The binder covers a largely helical patch on Csm2, a CRISPR system Cms protein from Bacillaceae. A proline, a leucine and a tyrosine give this surface some nonpolar character, while arginines, a lysine, an aspartate and glutamines offer charges and hydrogen bonds. The binder is an antibody Fv, numbered sequentially along each chain. All structures and binding effects described here are computed predictions, and none is an experimental measurement.

Target sequence: MEIKTYLNTGYFDESGNYKREIYIDWAKAIASKLKQDKMTSASIRRFYGRVRALSTMFRDEETFQRNKHELQKLIPLVYYSLQRDQANVPESFKDFLEVNVRLAEQSLKDFKAFVDHFQSVVAFFPKEDQKGRN

Starting design: VH: DVQLKQSGSSLVQPSQSLSVTCTVSGFSLTSDGVHWVRQSPGKGLEWLGVIFASGKTNYNAAFISRLSITKDNSKSQVFFKMNSLQARDTAIYYCAREALFEFDVLYMDYWGQGTSVTVSS VL: DIQVTQTPSSLSASLGGKVTITCKTSQDVHEFFAWYQHKPGKGPRLLIHYASNLAPGIPSRFSGSGSGRDYSFSISNLEPEDIATYYCLQNLLPLTFGGGTKLEIK

Predicted structure:
């Protein structure tokens, strides 16, 4: 799966429903790739927490469109985090955020799809081992 | 309490090397990065480089050819070495911890006391 | 590298007064921006981070604002302890300080 292109057809299926893949197939694949690229549970949860906080702010489409710059700020933040090695943010996470924020900034419905997708990615992201594994 | 303690002041001959040790306490060098900054009479504060928790470094391009930052995590020490000093390198040299703040951004928050370095003319 | 222009280079003001220092960057730094106080014989002290947020233990008479390429710092109700040199810092690697502002109180 190619992170830069997996969302080229957006979050919605032909019936206008959220694609099953954002909850399962793509969420698993993204989580696996980020883990392979050495993203930590702490780093992914830090970014997800910020997205979740935004979701409580955006009550309707008008509020979303007026305040979506707060979502857009994730992009300079991830580029900043790539400079700071101890932030444990790989290039693949920057790619993930770029494609998702591009869709999510278009409408509140797209943003809500992003929140669900990111939550699913975090759910499939392996917790750090406490015994016997790296 | 977070502290960064630096080795003492130096008088250095032209073309010689400067070595400064920054000994840290109250945090782990495996968790936070350490920056080096100098203050000179003509230029104020000038960023020199950083060593990250991972051991990776990033240097100011103007200094990269003569600057080396290393560390020993087990001794809580960061080592700053700069070669080929000239009069213009007379300055106070600081180490500073970079730590994560509540907005997911990292800033230099705790600084050493400074090491005064004079390069004789 | 990102260039940072800090103005003014020096200030003189009265106790209880207010001063404002500005920094301009050569490109958008997305509020990755800080302000430091520097007194002789001590290491710099972080006052403001992320353009507008007070560092722990810093009095509210210090404030910061700005976005993009334009950043501002103010001290109100000036006290004798505020005599120092103030520096802005753009916080994208490689880091760049402004040229500094020496504050004197009459």
């Amino acid at each position: 799966m190619e992170i830069k292109t997996y969302l080229n057809t957006g979050y919605f299926d032909e019936s206008g429903n959220y694609k099953r893949e954002i909850y399962i197939d793509w969420a698993k694949a993204i989580a696996s790739k980020l883990k392979q690229d050495k993203m930590t549970s702490a780093s992914i949860r830090r970014f997800y927490g910020r997205v979740r906080a935004l979701s409580t702010m955006f009550r309707d489409e008008e509020t979303f469109q007026r305040n979506k710059h707060e979502l857009q700020k994730l992009i300079p933040l991830v580029y900043y985090s790539l400079q700071r090695d101890q932030a444990n943010v790989p290039e693949s996470f920057k790619d993930f955020l770029e494609v998702n924020v591009r869709l999510a900034e278009q409408s509140l419905k797209d943003f809500k799809a992003f929140v669900d997708h990111f939550q699913s990615v975090v759910a499939f992201f392996p917790k750090e081992d406490q015994k016997g594994r790296n | 309490d977070v502290q960064l303690k630096q080795s003492g002041s130096s008088l250095v001959q032209p073309s010689q090397s400067l070595s400064v040790t920054c000994t840290v306490s109250g945090f782990s060098l495996t968790s936070d990065g350490v920056h080096w900054v100098r203050q000179s009479p003509g230029k104020g504060l000038e960023w020199l480089g950083v060593i990250f928790a991972s051991g990776k470094t990033n240097y100011n391009a103007a200094f990269i050819s003569r600057l080396s930052i290393t560390k020993d995590n087990s001794k809580s020490q960061v080592f700053f070495k700069m070669n080929s000093l000239q009069a213009r390198d007379t300055a106070i040299y600081y180490c500073a911890r970079e730590a994560l703040f509540e907005f997911d951004v990292l800033y230099m928050d705790y600084w050493g006391q400074g090491t005064s370095v004079t390069v004789s003319s | 590298d990102i260039q940072v222009t800090q103005t003014p280079s020096s200030l003189s003001a009265s106790l209880g007064g207010k001063v404002t220092i500005t920094c301009k960057t050569s490109q958008d730094v997305h509020e990755f921006f800080a302000w430091y106080q520097h007194k002789p014989g001590k290491g710099p002290r972080l006052l403001i981070h992320y353009a507008s947020n007070l560092a722990p233990g810093i009095p509210s008479r210090f404030s910061g604002s700005g976005s993009g390429r334009d950043y501002s710092f103010s001290i109100s109700n000036l006290e004798p302890e505020d005599i120092a040199t103030y520096y802005c810092l753009q916080n994208l690697l490689p880091l760049t300080f402004g040229g500094g502002t020496k504050l004197e109180i009459k």

At the start, target Arg84, in a loop, forms a salt bridge with heavy-chain Glu98, hydrogen-bonds to light-chain Asn91, and lies against heavy-chain Phe52 and Leu106 and light-chain Leu93. Target Tyr80 meets heavy-chain Val105 and Leu106 and light-chain Phe32 and Leu92. Each mutant is built from, and compared with, the best design so far, called the parent.

The first mutant combines heavy-chain Leu100→Pro in CDR-H3 with light-chain Leu93→Asn in CDR-L3, and is predicted to bind much more weakly. In the parent, Leu100 only grazes target Arg46, whereas Leu93 rests against target Gln83 and Arg84 and makes a backbone hydrogen bond to Gln83. The mutant cannot be placed reliably on the target, and either change could be responsible.

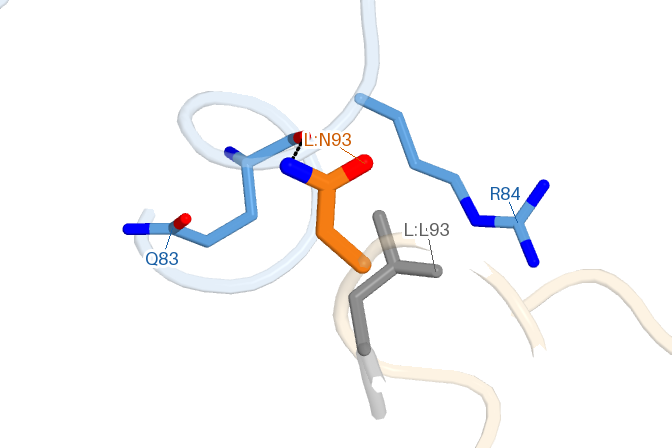
Light-chain Leu93→Asn, with the old side chain in gray, the new one in orange, and target Gln83 and Arg84 in blue. In every panel, a dashed line is a polar contact in that particular model; a bond that most other predictions lack is treated as absent in the text.

Heavy-chain Phe52→Tyr, in CDR-H2, is predicted to bind more weakly. Both rings lie against target Arg84 and Asp85, and tyrosine adds a hydrogen bond to the backbone of target Gln83. The contacts do not explain the loss, although stripping water from a hydroxyl can cost more than its new bond repays.

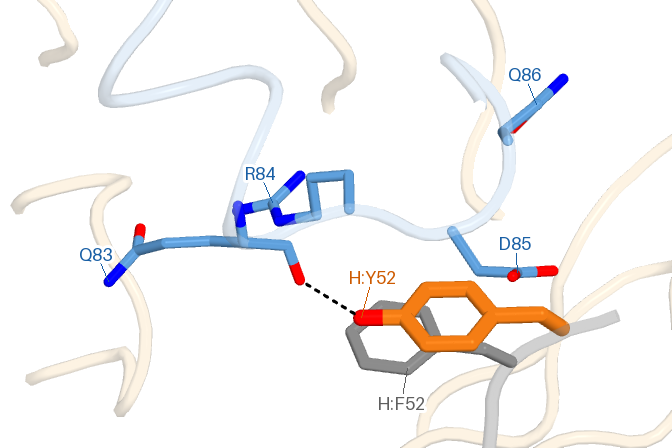
Heavy-chain Phe52→Tyr beside target Gln83, Arg84, Asp85 and Gln86.

With light-chain Leu93→His, predicted binding is much weaker. No dependable model of this complex emerges. Histidine is flat and polar, and may be a poor substitute for leucine against the methylene groups of target Gln83 and Arg84.

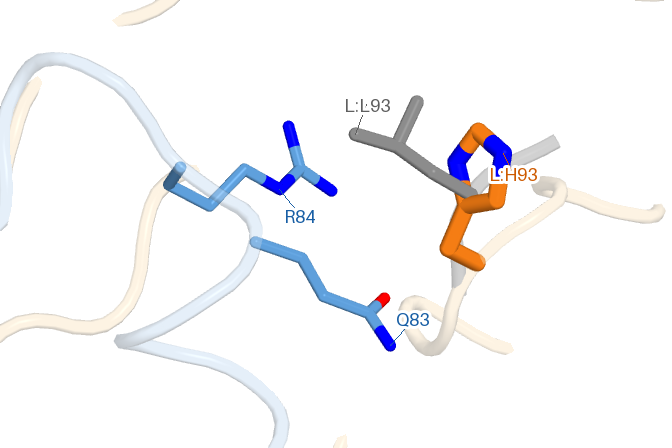
Light-chain Leu93→His beside target Gln83 and Arg84.

Heavy-chain Val105→Thr, in CDR-H3, is predicted to bind more tightly. Threonine has nearly the shape of valine and keeps the contact with target Tyr80, which now also hydrogen-bonds to light-chain Asn91. A more polar neighbor of the same size may help the tyrosine settle between the chains. This mutant becomes the parent.

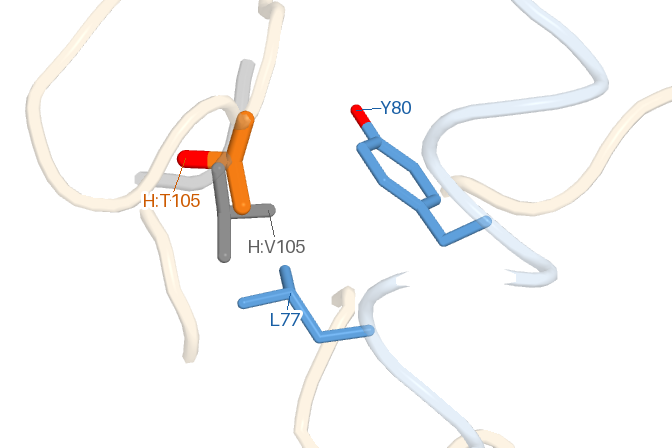
Heavy-chain Val105→Thr with target Leu77 and Tyr80.

The mutant carrying heavy-chain Glu98→Val, in CDR-H3, is predicted to bind much more weakly. Glutamate lies against target Arg84 and pairs with its positive charge. The mutant's placement is uncertain, but short, neutral valine cannot form that salt bridge, a likely cause of the loss.

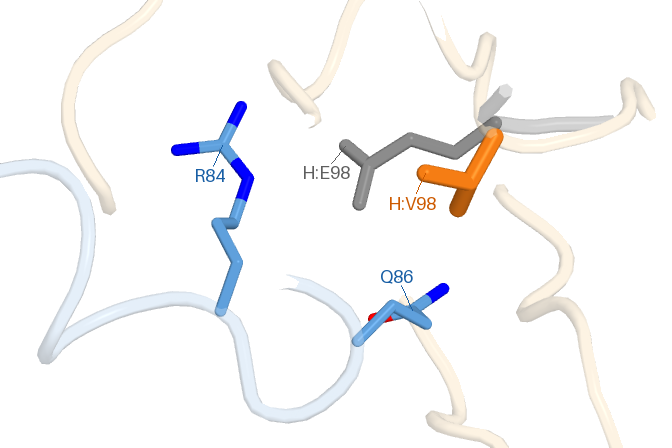
Heavy-chain Glu98→Val, overlaid on the parent's pose, with target Arg84 and Gln86.

Together, heavy-chain Phe52→Tyr and light-chain Glu31→Trp, in CDR-L1, give a mutant predicted to bind more weakly. Tyrosine again reaches the backbone of target Gln83. Glu31, which began with a salt bridge to target Lys73, only brushes it in this parent, while tryptophan lies against it. Since the tyrosine was already unfavorable alone, the tryptophan's own effect is unclear.

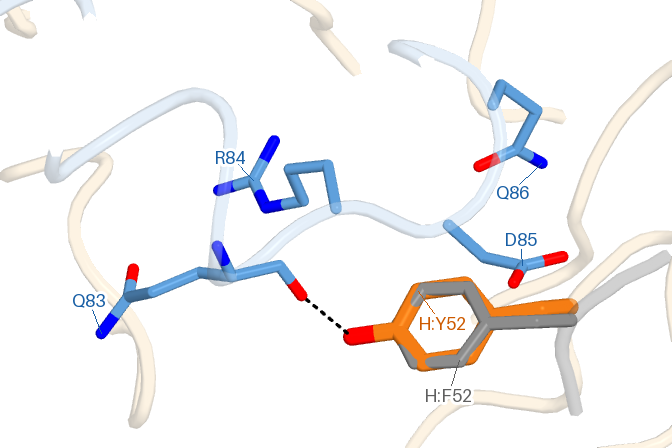
Heavy-chain Phe52→Tyr with target Gln83, Arg84, Asp85 and Gln86.

Heavy-chain Glu98→Phe is predicted to bind much more weakly. The parent's salt bridge to target Arg84 is again impossible, and no reliable arrangement is found. Aromatic rings can stack on arginine, but the similar results with small and large nonpolar residues suggest that this position needs its charge.

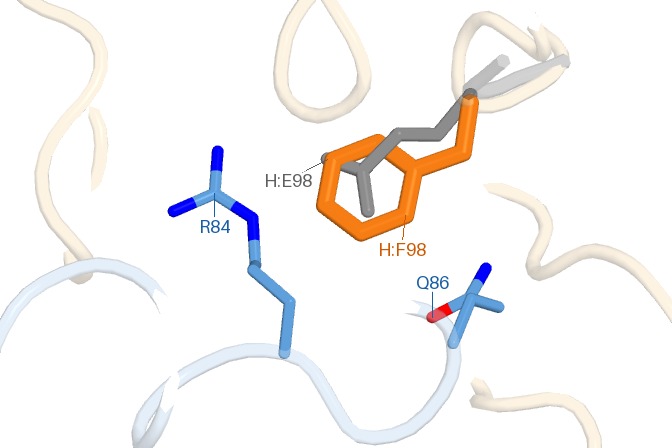
Heavy-chain Glu98→Phe, overlaid on the parent's pose, near target Arg84 and Gln86.

For light-chain Asn91→Arg, in CDR-L3, the prediction is much weaker binding. Asparagine hydrogen-bonds to target Tyr80 and Arg84. The mutant's contacts cannot be trusted, but a long, positive side chain would plausibly crowd this site and repel the target's arginine.

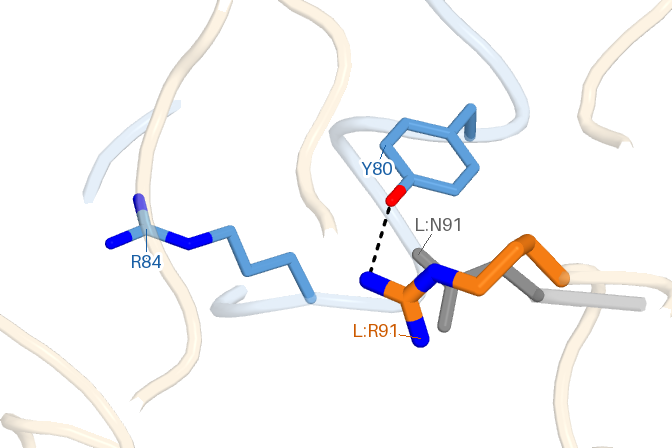
Light-chain Asn91→Arg beside target Tyr80 and Arg84.

Heavy-chain Ala53→Gly, in CDR-H2, leaves predicted binding about the same. Alanine only skims target Asp85 and Gln86. Glycine retains the faint contact with Asp85, and heavy-chain Asp32 gains a hydrogen bond to target Gln86. The methyl group seems to matter little, and the parent keeps its alanine.

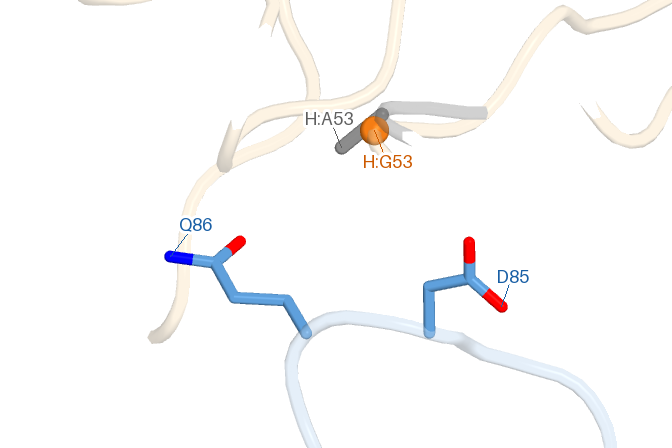
Heavy-chain Ala53→Gly near target Asp85 and Gln86.

Light-chain Glu31→Pro is predicted to bind much more weakly. Glutamate's marginal contact with target Lys73 hardly explains so large an effect, and the mutant has no well-defined position on the target. Proline restricts the backbone and may distort CDR-L1, where light-chain His30 meets target Pro76 and light-chain Phe32 covers target Pro76, Leu77 and Tyr80.

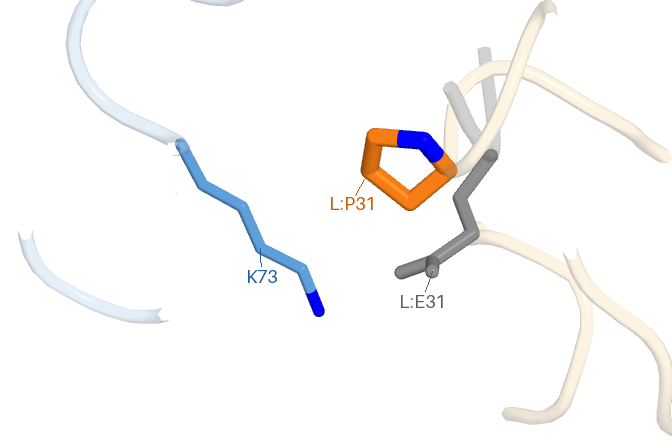
Light-chain Glu31→Pro near target Lys73.

With light-chain Leu93→Gln, the antibody is predicted to bind much more weakly. Glutamine preserves the backbone hydrogen bond and the packing with target Gln83, but loses the contact with target Arg84. This suggests that the backbone bond is not enough, and that a nonpolar side chain against the arginine matters.

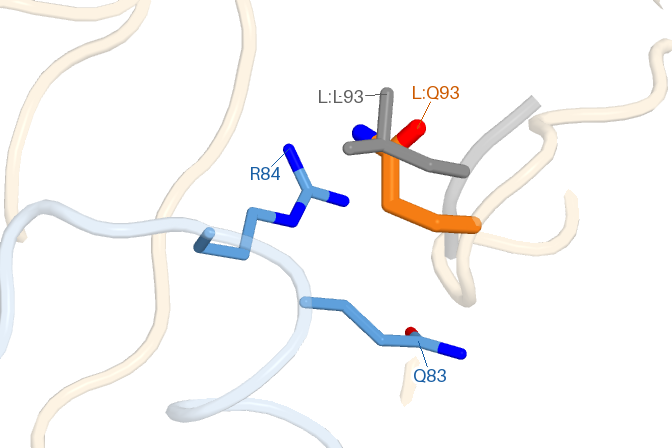
Light-chain Leu93→Gln with target Gln83 and Arg84.

Pairing heavy-chain Asp32→Pro, in CDR-H1, with light-chain Leu93→Arg gives much weaker predicted binding. In the parent, Asp32 scarcely reaches target Gln86, while Leu93 sits against target Gln83 and Arg84. The new complex is too uncertain to interpret. Charge repulsion from Arg84 is plausible, but so is a loop disturbed by proline.

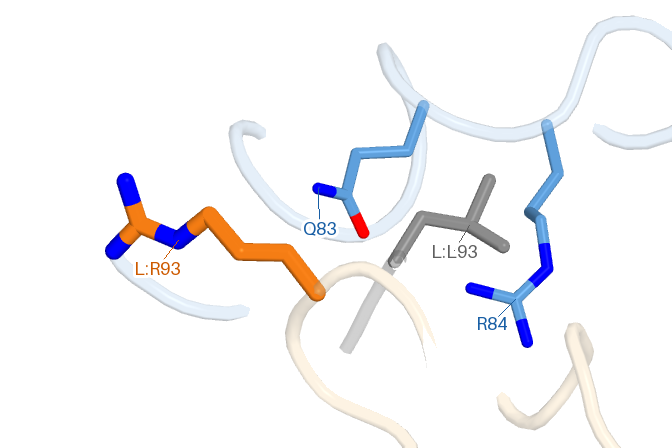
Light-chain Leu93→Arg, overlaid on the parent's pose, with target Gln83 and Arg84.

Pairing heavy-chain Asp104→Gly, in CDR-H3, with light-chain Leu93→Ile gives a mutant predicted to bind more tightly. Aspartate's packing and salt bridge with target Arg46 give way to glancing contacts with target Arg46, Leu77, Tyr80 and Ser81. Isoleucine keeps leucine's contacts with target Gln83 and Arg84, though light-chain Leu92 loses its packing against target Tyr80. The contacts alone do not explain the gain. Glycine may relax the loop, or isoleucine may fit better, but neither is tested separately. Both changes pass into the new parent.

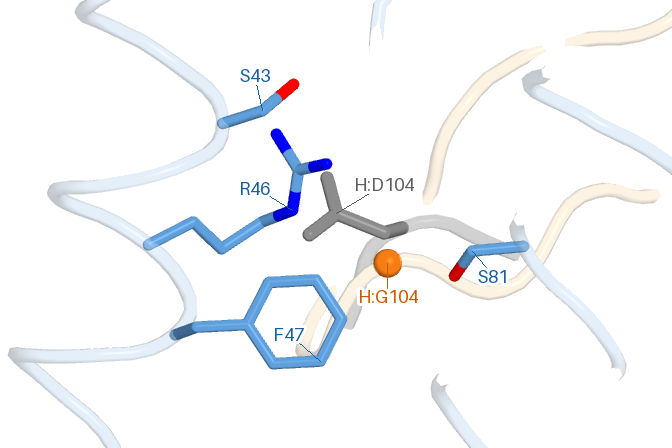
Heavy-chain Asp104→Gly among target Ser43, Arg46, Phe47 and Ser81.

Light-chain Asn91→Arg, made on this parent, is again predicted to bind much more weakly. It replaces the same hydrogen-bonding partner of target Tyr80 and Arg84, and once more yields no trustworthy complex. The intervening changes apparently do nothing to accommodate arginine here.

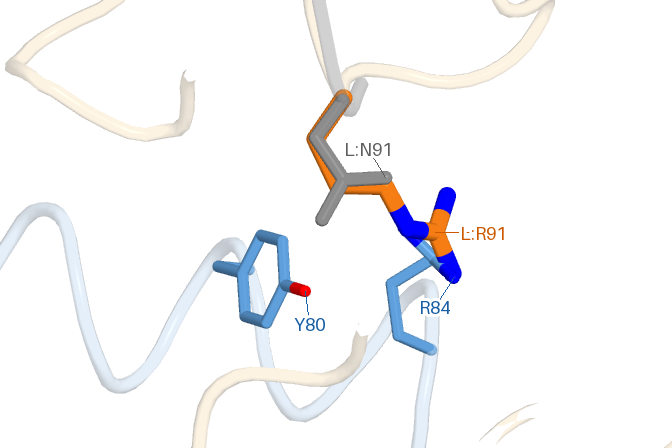
Light-chain Asn91→Arg, overlaid on the parent's pose, with target Tyr80 and Arg84.

Heavy-chain Phe103→Arg, in CDR-H3, is predicted to bind about as tightly as the parent. Phenylalanine makes only slight contact with target Arg50 and Leu77. Arginine brings a like charge close to Arg50, while light-chain Leu92 regains its contact with target Tyr80. These effects may cancel, or both may be small. The change is not carried forward.

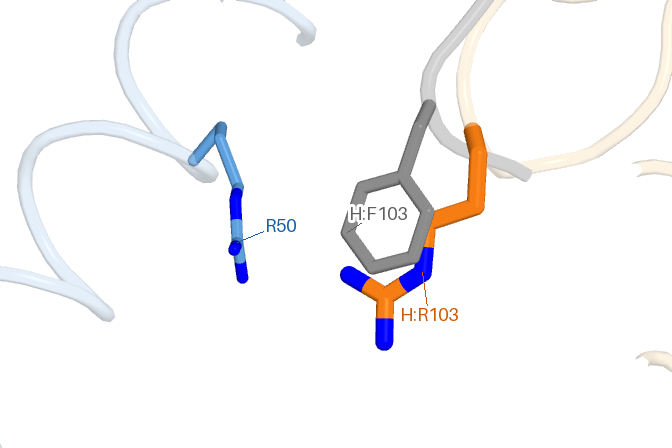
Heavy-chain Phe103→Arg near target Arg50.

With light-chain Asn91→Asp, the antibody is predicted to bind more tightly. Aspartate keeps the hydrogen bond to target Tyr80 and the backbone hydrogen bond to target Arg84. It also packs against the tyrosine and forms a salt bridge with the arginine, where asparagine offered a neutral hydrogen bond. Adding a complementary charge without adding bulk probably explains the gain, and fits the opposite result with arginine. This mutant becomes the parent.

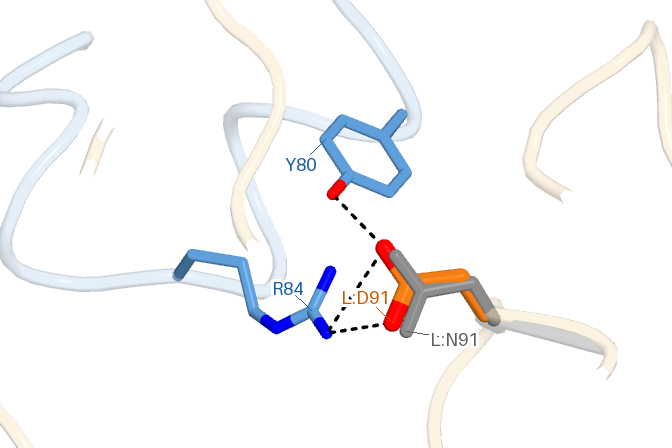
Light-chain Asn91→Asp beside target Tyr80 and Arg84.

Heavy-chain Gly104→Val is predicted to bind much more weakly. Valine packs against target Leu77, where glycine only skirted target Arg46, Leu77, Tyr80 and Ser81. That contact does not account for the loss. Since earlier parents accommodated aspartate here, the difficulty may be valine's branching next to the backbone, which limits the shapes a loop can take. Glycine stays.

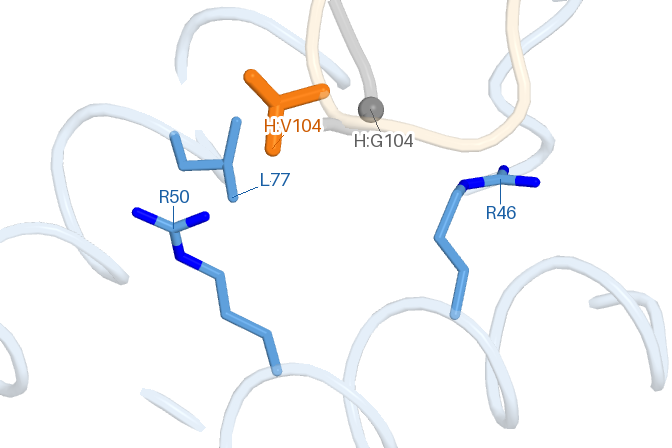
Heavy-chain Gly104→Val with target Arg46, Arg50 and Leu77.

The best design overall carries heavy-chain Asp104→Gly and Val105→Thr with light-chain Asn91→Asp and Leu93→Ile. It is predicted to bind much more tightly than the starting design, and its interface is modelled with confidence.

Final design: VH: DVQLKQSGSSLVQPSQSLSVTCTVSGFSLTSDGVHWVRQSPGKGLEWLGVIFASGKTNYNAAFISRLSITKDNSKSQVFFKMNSLQARDTAIYYCAREALFEFGTLYMDYWGQGTSVTVSS VL: DIQVTQTPSSLSASLGGKVTITCKTSQDVHEFFAWYQHKPGKGPRLLIHYASNLAPGIPSRFSGSGSGRDYSFSISNLEPEDIATYYCLQDLIPLTFGGGTKLEIK

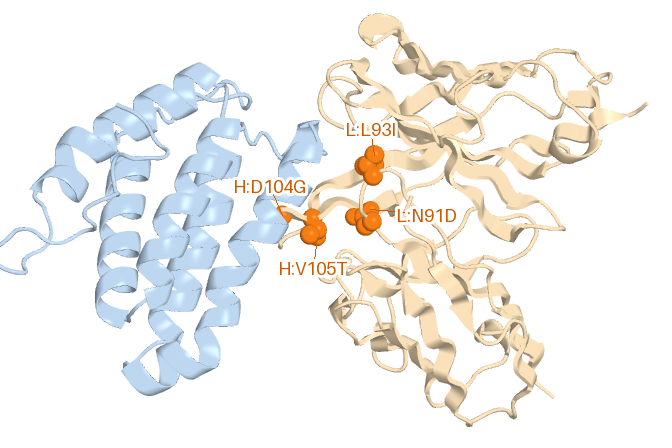
The whole final complex, with the target in pale blue, the binder in pale orange, and side chains that differ from the start as orange spheres.

The predictions favor a binder organized around target Arg84 and Tyr80. For the arginine, they favor acidic partners, heavy-chain Glu98 and light-chain Asp91, with nonpolar packing from heavy-chain Phe52 and Leu106 and an isoleucine or leucine at light-chain position 93. The tyrosine is held by light-chain Phe32, Asp91 and Leu92 and heavy-chain Leu106, with threonine preferred to valine at heavy-chain position 105. Glycine suits heavy-chain position 104, at least alongside light-chain Ile93, so a salt bridge to target Arg46 appears dispensable. Heavy-chain positions 53 and 103 tolerate the changes tried.

The predictions argue against nonpolar replacements for heavy-chain Glu98, arginine at light-chain position 91, and polar side chains at light-chain position 93. They also disfavor tyrosine at heavy-chain position 52, valine at heavy-chain position 104, and proline at light-chain position 31. On this surface, an added contact is a poorer guide to predicted binding than matching charge and close nonpolar fit around target Arg84.